# Reading a Minibinder Interface on CheW, Mutation by Mutation

Phe4 of the target was the residue to find first. It sat on an exposed strand, and its aromatic ring met Ile9, Ile18, Ala64, Tyr66 and Ala75 of the binder, residues drawn from four different strands. The target was the purine-binding chemotaxis protein CheW from Butyrivibrio, an adaptor that links chemoreceptors to the kinase CheA. The binder was an 83-residue minibinder.

Target: MDKFEIATTDMNSDSSKAVTNKKRDTKYVIFDVNNGKYGIDVNHVNTVINMPTITKIPKTPAHYKGIISLRGEVIPIISLRKKISLEEDVVTADSRVIITEMDDDRKVGLIVDSVKEVVAIPDDDIMEPSQFLKGQRTLIYGVAKKGDNIISFFDVELLA

Starting design: SLRVLVVLIQYADKDVTISATVTNKDTGTQVFSKDIPAEAKLDSVSFVVDVSDDPDNTTYTIDAEYYKDGEKYTAQKDHTVSN

Structure prediction before any mutation:
Amino acid sequence: MDKFEIATTDMNSDSSKAVTNKKRDTKYVIFDVNNGKYGIDVNHVNTVINMPTITKIPKTPAHYKGIISLRGEVIPIISLRKKISLEEDVVTADSRVIITEMDDDRKVGLIVDSVKEVVAIPDDDIMEPSQFLKGQRTLIYGVAKKGDNIISFFDVELLA
Amino acid sequence: SLRVLVVLIQYADKDVTISATVTNKDTGTQVFSKDIPAEAKLDSVSFVVDVSDDPDNTTYTIDAEYYKDGEKYTAQKDHTVSN
């Protein structure tokens, strides 16, 4: 029997949380894709570049936009917009590529609509519905409020 | 204050496209609609809907569907966001 099920939870930024014994901040690059705000752990970010000329490679999945050469390295470029909504990129002067680095040192470039800032977010401020996810492999592992914005956090290892 | 609805859609079929919608059941207004790739290396798709502007105890209907080999597969869930 194939499983096709919906699970839901709600989160409220005004809810009380248990205070941990230790406060730790993680720094995130904050960026936009479509109407959403997202974060990637700075430790997985090599650099951010302006939109490069991308060399298309035939017979690749729709989110795979091609490759670039950066400082002698061949780096694949993917579209986050295609991965999360199947929508086509809308490239503007604000568009950027975030060069990410995997745990095994491979690099992957992510097309994003803009890069806003780098912020420190206390680990305790990230609402992780992991109990809700029950060990599921999914791209977004957590949510946080920063100012008036909701930020969703990508697991870089699952993007490539 | 900021309130969010978090949705996770579990799937077993590989490389399908899931059409997901969220509708405010009290007003009939659609508040989310996306086609999301269900990649073989993942177990689920997830997304977040900002529901801060709706009244307390608003009920949402989440609908998901995909096609495989000409067959339609559907799932639906209601969720009430309480204060």

In the starting design, strand 1 of the binder paired with the target strand running from Phe4 to Asn12. At one end of the site, binder residues 39 to 43 met a charged patch around the target's Lys83 and Arg137. At the other, the binder's first residues lay near the target's Ser13, Lys145 and Ile150.

Structures and outcomes alike were computed, not measured: each effect on binding is a judgment based on how a structure prediction model rated the interface. Each mutant was compared with the template, meaning the best-ranked design up to that point.

## 1. Glu39Lys/Val45Arg

This mutant paired Glu39Lys, in a loop, with Val45Arg, on strand 4. It was predicted to diminish binding strongly, and the template stayed as it was. In the template, Glu39 packed against the target's Lys83 and formed a salt bridge with it, while Val45 only grazed Thr138. The mutant's own contacts could not be placed reliably. A likely reason is charge: Lys39 would have faced Lys83 with the same positive sign.

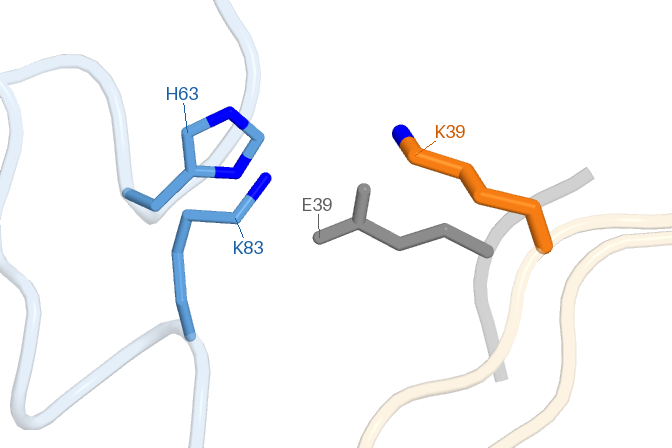
Glu39Lys laid onto the earlier design's pose, with the old side chain gray, the new one orange and the target's His63 and Lys83 blue. Each close-up shows one of several predicted models, with close polar atoms joined by dashes; only those that persist from model to model count as bonds in the text.

## 2. Leu42Val/Ala64Val

Here Leu42Val, in the loop before strand 4, was joined by Ala64Val on strand 5. The predicted effect was strongly negative, so the mutant was dropped. Leu42 had packed on the target's Arg137, Leu139 and Leu158; Val42 merely brushed Arg137 and Thr138. Val64 still packed on Phe4 and Ile6, as Ala64 had. Elsewhere, Asp13 gained a salt bridge with the target's Lys3. Valine is shorter than leucine, which may explain the contacts lost at position 42.

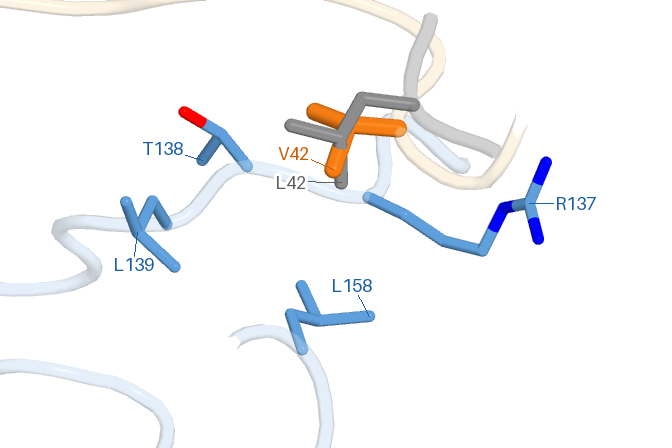
Leu42Val, with the target's Arg137, Thr138, Leu139 and Leu158.

## 3. Glu65Asp/Thr74Val

The mutations Glu65Asp, on strand 5, and Thr74Val, on strand 6, were made together. Predicted binding was essentially unchanged, and the template was kept. Both original residues made only slight contact with the target's Phe4, and so did both replacements. With so little contact at stake, a small change in length at one position and in polarity at the other probably had little to act on.

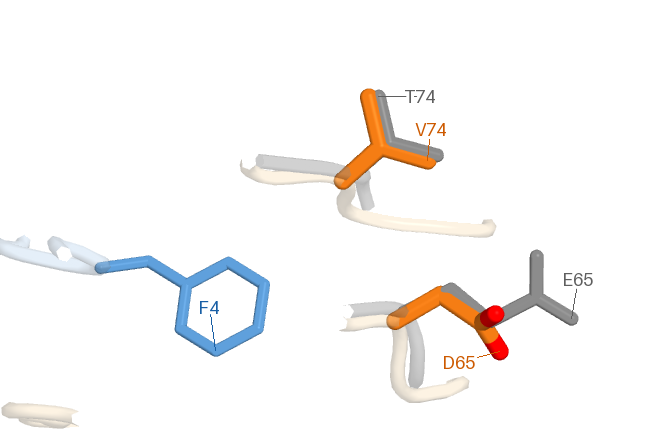
Glu65Asp and Thr74Val, with the target's Phe4.

## 4. Val4Tyr/Asp35Leu

This mutant carried Val4Tyr, on strand 1, and Asp35Leu, on strand 3. It was predicted to diminish binding by a large margin and was not carried forward. Val4 had paired backbone to backbone with the target's Met11, and its side chain had packed on Met11 and Ile150. Asp35 had lain at the fringe, near Ile84, Ser85 and Leu86. No trustworthy arrangement emerged for the mutant. Tyrosine is much larger than valine, so crowding at position 4 is one possible cause.

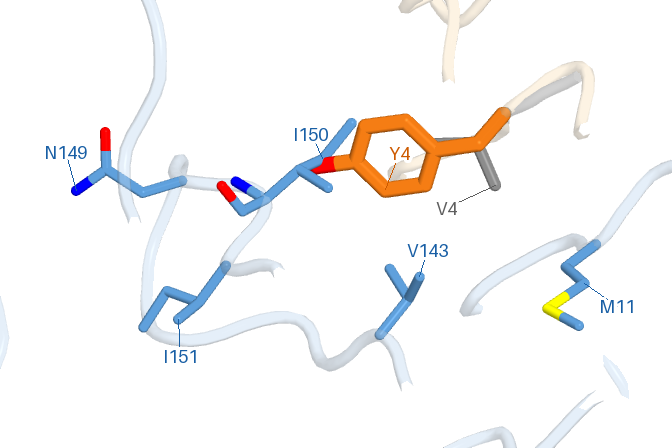
Val4Tyr laid onto the earlier design's pose, with the target's Met11, Val143, Asn149, Ile150 and Ile151.

## 5. Lys41Asp/Lys77Leu

Lys41Asp, in the loop after strand 3, came with Lys77Leu, on strand 6. The predicted effect was plainly negative, and the template held. Lys41 had sat near the target's Lys83, a like charge, but its side chain had hydrogen-bonded to the backbone of Leu158 and Ala160, and its own backbone to Arg137. Asp41 gave these up for a salt bridge with Lys83, while Glu39 lost its own salt bridge to that lysine. Leu77 kept its packing on Ile6 and Thr8 and added Ala7. Perhaps the new charge pair only replaced the old one, leaving the other losses unpaid.

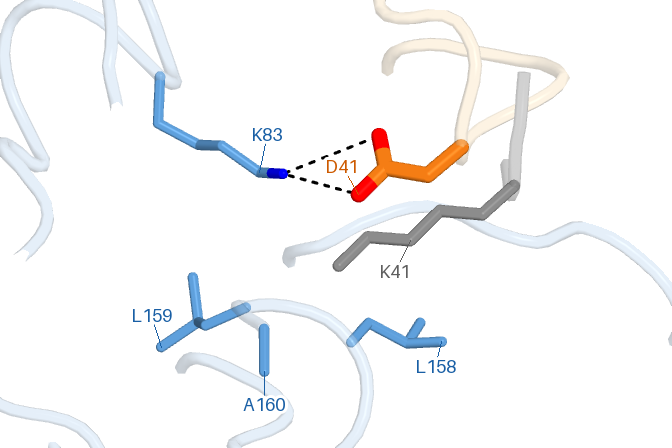
Lys41Asp, with the target's Lys83, Leu158, Leu159 and Ala160.

## 6. Ala12Thr/Val45Met

The pair was Ala12Thr, in the loop after strand 1, and Val45Met, on strand 4. Its predicted effect was negative, and large, so the template was unchanged. Ala12 had packed on the target's Asp2 and paired through its backbone with Lys3; Val45 had just touched Thr138. The mutant's interface was too uncertain to read. Both new side chains are bulkier, so poor fit is a possibility, but the contacts do not settle it.

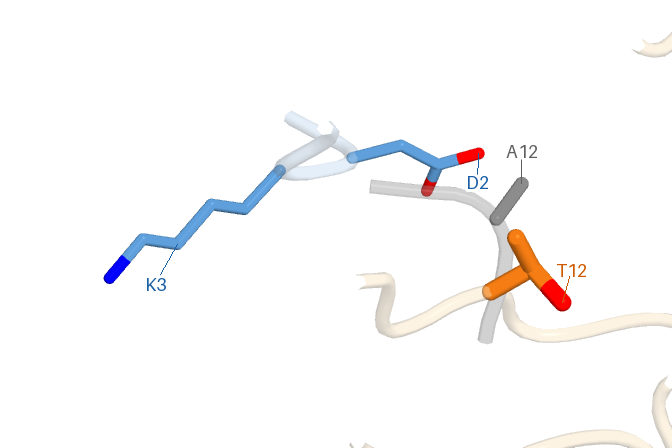
Ala12Thr, with the target's Asp2 and Lys3.

## 7. Ser1Gly/Thr80Ile

Ser1Gly, at the very start of the chain, was combined with Thr80Ile on strand 6. This was predicted to diminish binding, clearly though not drastically, and the template remained. Ser1 had hydrogen-bonded to the target's Asp14 and packed against it. Gly1 had only faint contact with Ser13 and Lys145. Residue 80 grazed Asp10 before and after. Glycine has no side chain with which to replace serine's hydrogen bond, a probable part of the loss.

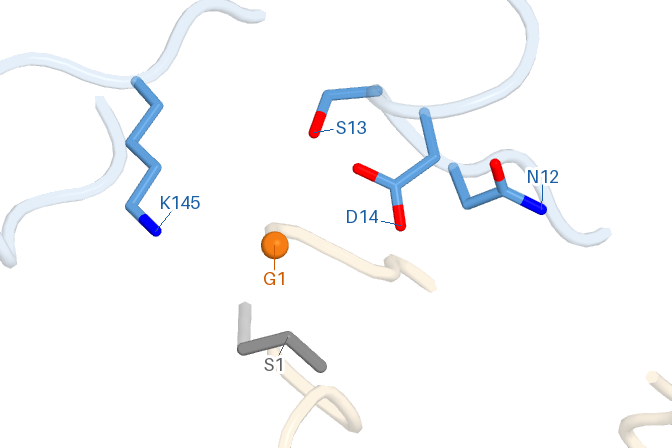
Ser1Gly, with the target's Asn12, Ser13, Asp14 and Lys145.

## 8. Leu2Ala/Ala64Met

In this mutant, Leu2Ala near the start of the chain accompanied Ala64Met on strand 5. Binding was predicted to fall sharply, and the mutant was set aside. Leu2 had hydrogen-bonded through its backbone to the target's Ser13 and packed its side chain on Lys145 and Ile150. Ala64 had packed on Phe4 and Ile6. The new contacts could not be modelled with confidence. Alanine offers far less greasy surface than leucine, so weaker cover over Ile150 is a reasonable guess.

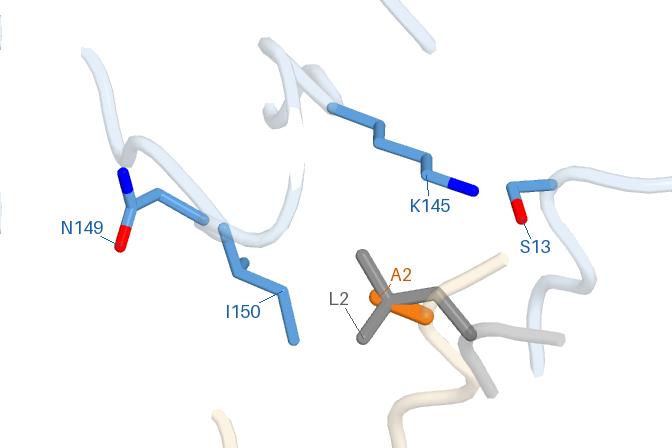
Leu2Ala laid onto the earlier design's pose, with the target's Ser13, Lys145, Asn149 and Ile150.

## 9. Val6Tyr/Ser46Asn

Val6Tyr, in the middle of strand 1, was made alongside Ser46Asn on strand 4. Together they were predicted to boost binding plainly, and this mutant became the new template. Tyr6 kept the backbone pairing with the target's Thr9 and the packing on Phe132, and exchanged contact with Met11 for Pro129. Asn46 kept the hydrogen bond to Thr138, packed on Thr138 and Ile140, and added a side-chain hydrogen bond to the backbone of Ile140. Larger side chains that still carry polar groups may have suited this mixed surface, but the pair does not show which mutation mattered more.

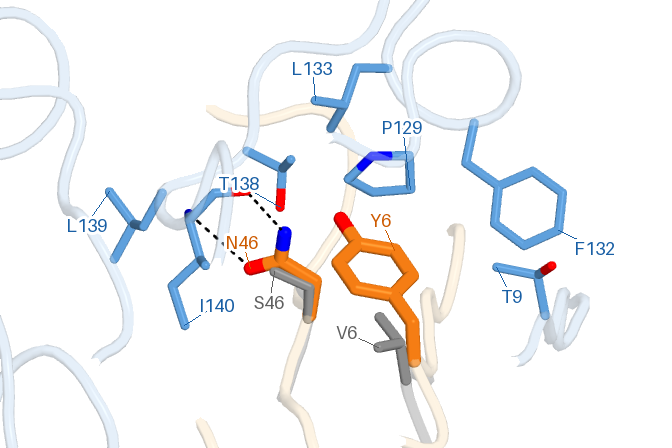
Val6Tyr and Ser46Asn, with the target's Thr9, Pro129, Phe132, Leu133, Thr138, Leu139 and Ile140.

## 10. Leu5His/Tyr66Phe

On the new template, Leu5His on strand 1 was tried with Tyr66Phe on strand 5. The predicted effect was strongly negative, and the mutant went no further. Leu5 had packed on the target's Thr8, and Tyr66 on Phe4. What replaced those contacts is unknown, because the predicted complex was unreliable. Phenylalanine retains the aromatic ring at position 66, so the swap of greasy leucine for polar histidine is perhaps the more disruptive change, though nothing here separates the two.

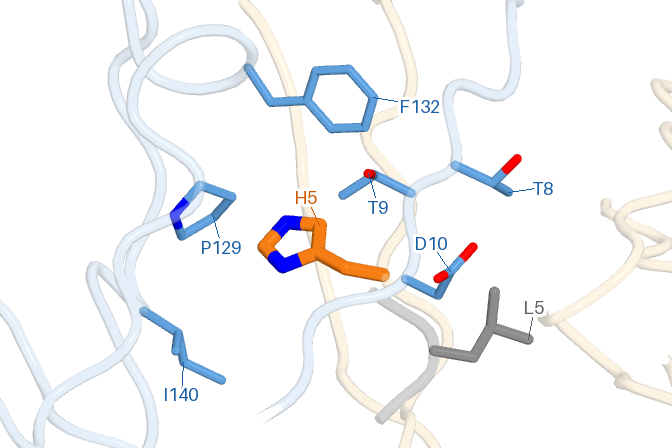
Leu5His laid onto the earlier design's pose, with the target's Thr8, Thr9, Asp10, Pro129, Phe132 and Ile140.

## 11. Gln10Lys/Pro37Trp

Gln10Lys, on strand 1, was paired with Pro37Trp, on strand 3. The mutant was predicted to diminish binding to a plain degree, leaving the template in place. Lys10 kept the backbone pairing with the target's Glu5 and gained a salt bridge to it, but left Gln136. Trp37 still packed on Leu86 but no longer on Lys83. Nearby, Ala12 lost its backbone pairing with Lys3, and Glu39 its packing on Lys83. The added salt bridge may simply not have offset these losses.

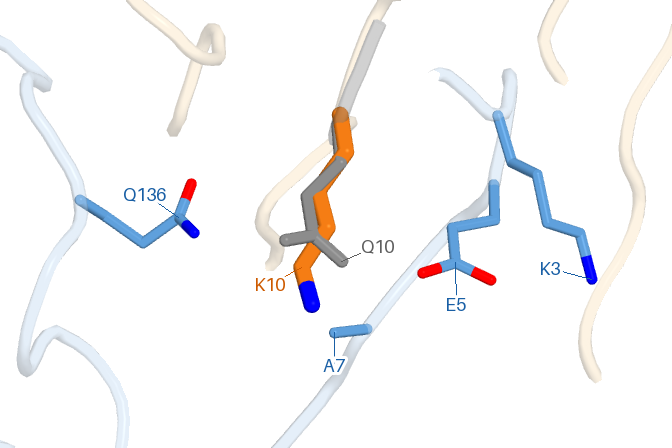
Gln10Lys, with the target's Lys3, Glu5, Ala7 and Gln136.

## 12. Gln10Met/Leu42Arg

This time Gln10Met was combined with Leu42Arg. A large drop in binding was predicted, and the template stood. Met10 still paired with the target's Glu5 through its backbone, and packed on Lys3 and Glu5 in place of Gln136. Arg42 lost all of leucine's packing on Arg137, Leu139 and Leu158, and made only marginal contact with Lys83. Lys41 also lost its hydrogen bond to the backbone of Leu158. A positive side chain probably sits poorly between Arg137 and Lys83.

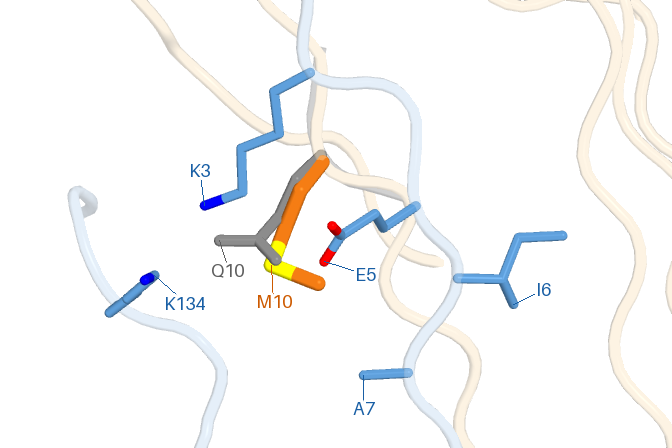
Gln10Met, with the old binder laid onto the new pose and the target's Lys3, Glu5, Ile6, Ala7 and Lys134.

## 13. Tyr6Phe/Tyr11Lys

Tyr6Phe and Tyr11Lys, both on strand 1, made up this mutant. Its predicted effect was heavily negative, and Tyr6 stayed in the template. Phe6 packed only on the target's Thr8, losing the backbone pairing with Thr9 and the packing on Pro129 and Phe132. Residue 11 had slight contact before and after. Leu8 also came away from Phe132. Phenylalanine lacks tyrosine's hydroxyl, which may have mattered, although the template showed no hydrogen bond from it and Tyr11Lys may have contributed.

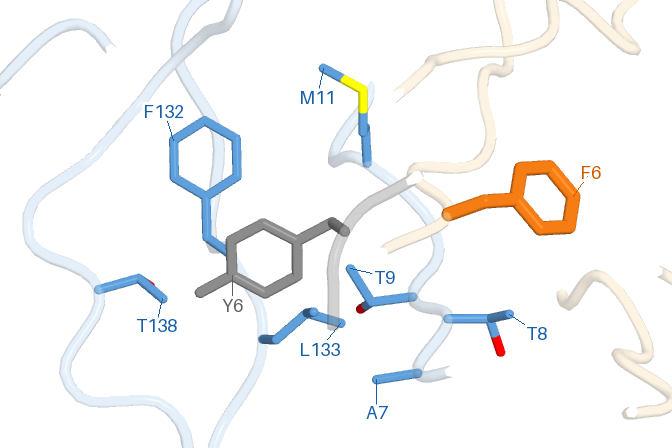
Tyr6Phe, with the target's Ala7, Thr8, Thr9, Met11, Phe132, Leu133 and Thr138.

## 14. Ile62Ser/His79Lys

The mutations were Ile62Ser, on strand 5, and His79Lys, on strand 6. They were predicted to diminish binding greatly, and were not kept. His79 had hydrogen-bonded to the target's Thr8 and Asp10; Lys79 still packed on Thr8 and Thr9 but lost both bonds. Ser62 kept Ile6 and lost Thr8. The whole binder also shifted on the target, and Tyr6 left Pro129. Serine is smaller and more polar than isoleucine, so it was probably a poor partner for Ile6.

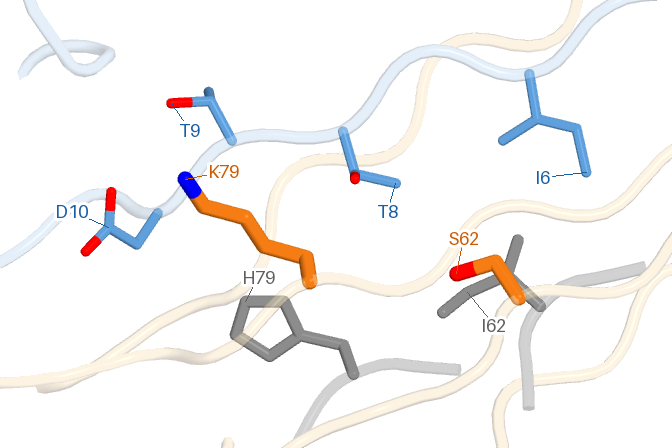
His79Lys and Ile62Ser, with the target's Ile6, Thr8, Thr9 and Asp10.

## 15. Arg3Gly/Ala12Leu

Arg3Gly, on strand 1, was introduced with Ala12Leu, in the loop that follows. The mutant's predicted effect was negative by a wide margin, and the template was retained. Arg3 had packed on the target's Asn12, while Ala12 had packed on Lys3 and paired with it through the backbone. No dependable picture of the new contacts was available. Glycine has no side chain to cover Asn12, which may account for part of the drop.

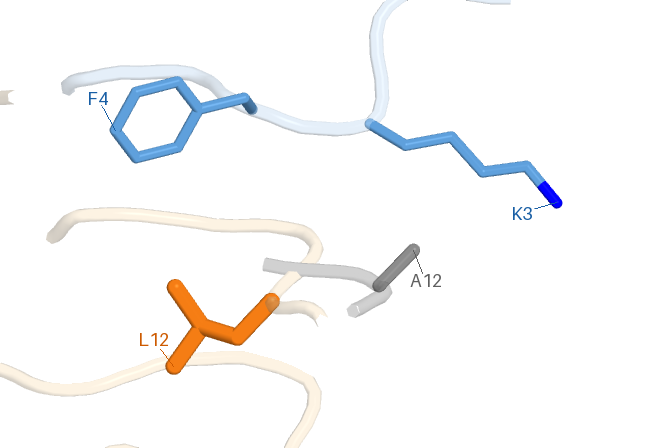
Ala12Leu laid onto the earlier design's pose, with the target's Lys3 and Phe4.

## 16. Leu2Tyr/Ala75Leu

Leu2Tyr, near the start of the chain, was made with Ala75Leu on strand 6. The predicted effect was plainly positive, and the mutant became the template. Tyr2 kept its backbone hydrogen bonds to the target's Ser13 and its packing on Met127, Ala144, Lys145 and Ile150. It added packing on Ser13 and a side-chain hydrogen bond to the backbone of Lys145. Leu75 held on to Phe4 and Ile6 and reached Glu5 as well. Greater size at both positions plausibly helped, but their shares cannot be separated.

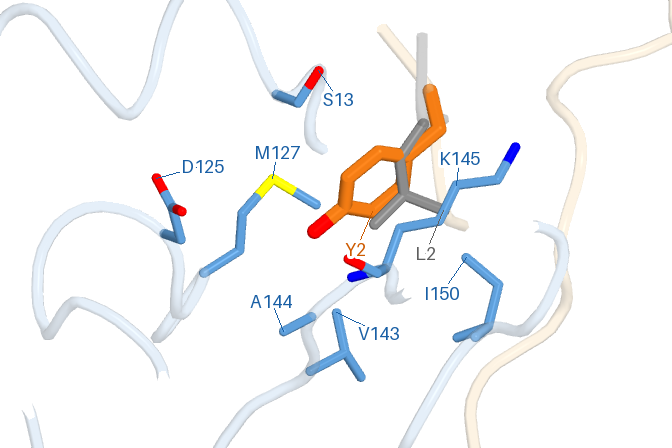
Leu2Tyr, with the target's Ser13, Asp125, Met127, Val143, Ala144, Lys145 and Ile150.

## 17. Tyr66Leu/His79Asn

Tyr66Leu, on strand 5, was tested with His79Asn, on strand 6. Binding was predicted to weaken severely, and the template was left alone. Tyr66 had packed on the target's Phe4; His79 had hydrogen-bonded to Thr8 and Asp10 and packed on Thr8 and Thr9. The model gave no secure placement for the replacements. Both are smaller and lack a ring, so reduced cover over this strand is a plausible cause.

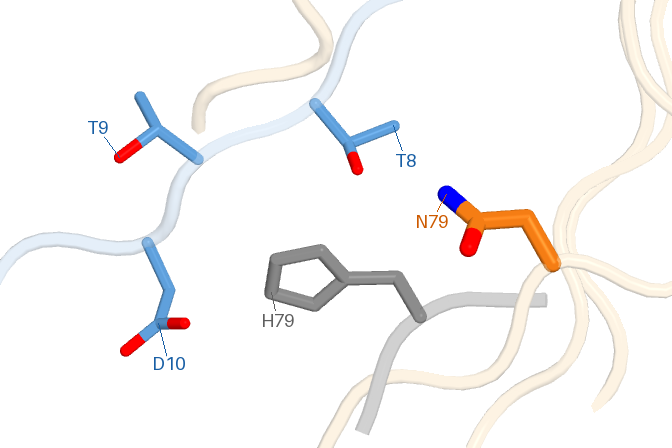
His79Asn laid onto the earlier design's pose, with the target's Thr8, Thr9 and Asp10.

## The final design

The overall best was the template carrying Val6Tyr/Ser46Asn and Leu2Tyr/Ala75Leu. It was predicted to bind far better than the starting design, and its modelled interface was confident.

Final design: SYRVLYVLIQYADKDVTISATVTNKDTGTQVFSKDIPAEAKLDSVNFVVDVSDDPDNTTYTIDAEYYKDGEKYTLQKDHTVSN

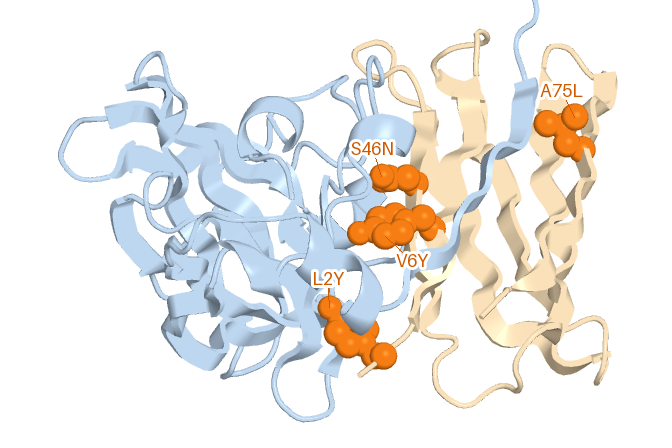
The whole final complex, with the target pale blue, the binder pale orange and the side chains that differ from the start shown as orange spheres.

## What this target wants from a binder

The predictions favored a strand 1 that paired with the target's Phe4 to Asn12 strand and carried large side chains with some polar character. Tyrosine did well at positions 2 and 6, within winning pairs, while alanine at 2 and phenylalanine at 6 appeared in losing ones. Size was not welcome everywhere: tyrosine at position 4 belonged to a mutant that fell sharply.

Around Phe4 and Ile6, the predictions favored greasy cover: isoleucine at 62, leucine at 75 and an aromatic residue at 66, where tyrosine was the safest choice. Next to them, His79 was best kept for its hydrogen bonds to Thr8 and Asp10, since lysine and asparagine both came in losing pairs.

By the target's Lys83 and Arg137, the favored pattern was a negative residue at 39 and leucine at 42, where both valine and arginine lost its packing. Lysine at 41 was better kept despite the like charge nearby, because it also bonded to the backbone of Leu158 and Ala160. New positive charge at 39 or 42 was best avoided.

Asparagine at 46 looked useful for reaching Thr138 and Ile140. Ala12 and Gln10 were safest unchanged, while positions 65 and 74 seemed tolerant of small changes. As nearly every mutation was tested with a partner, these remain computed leanings, not settled rules.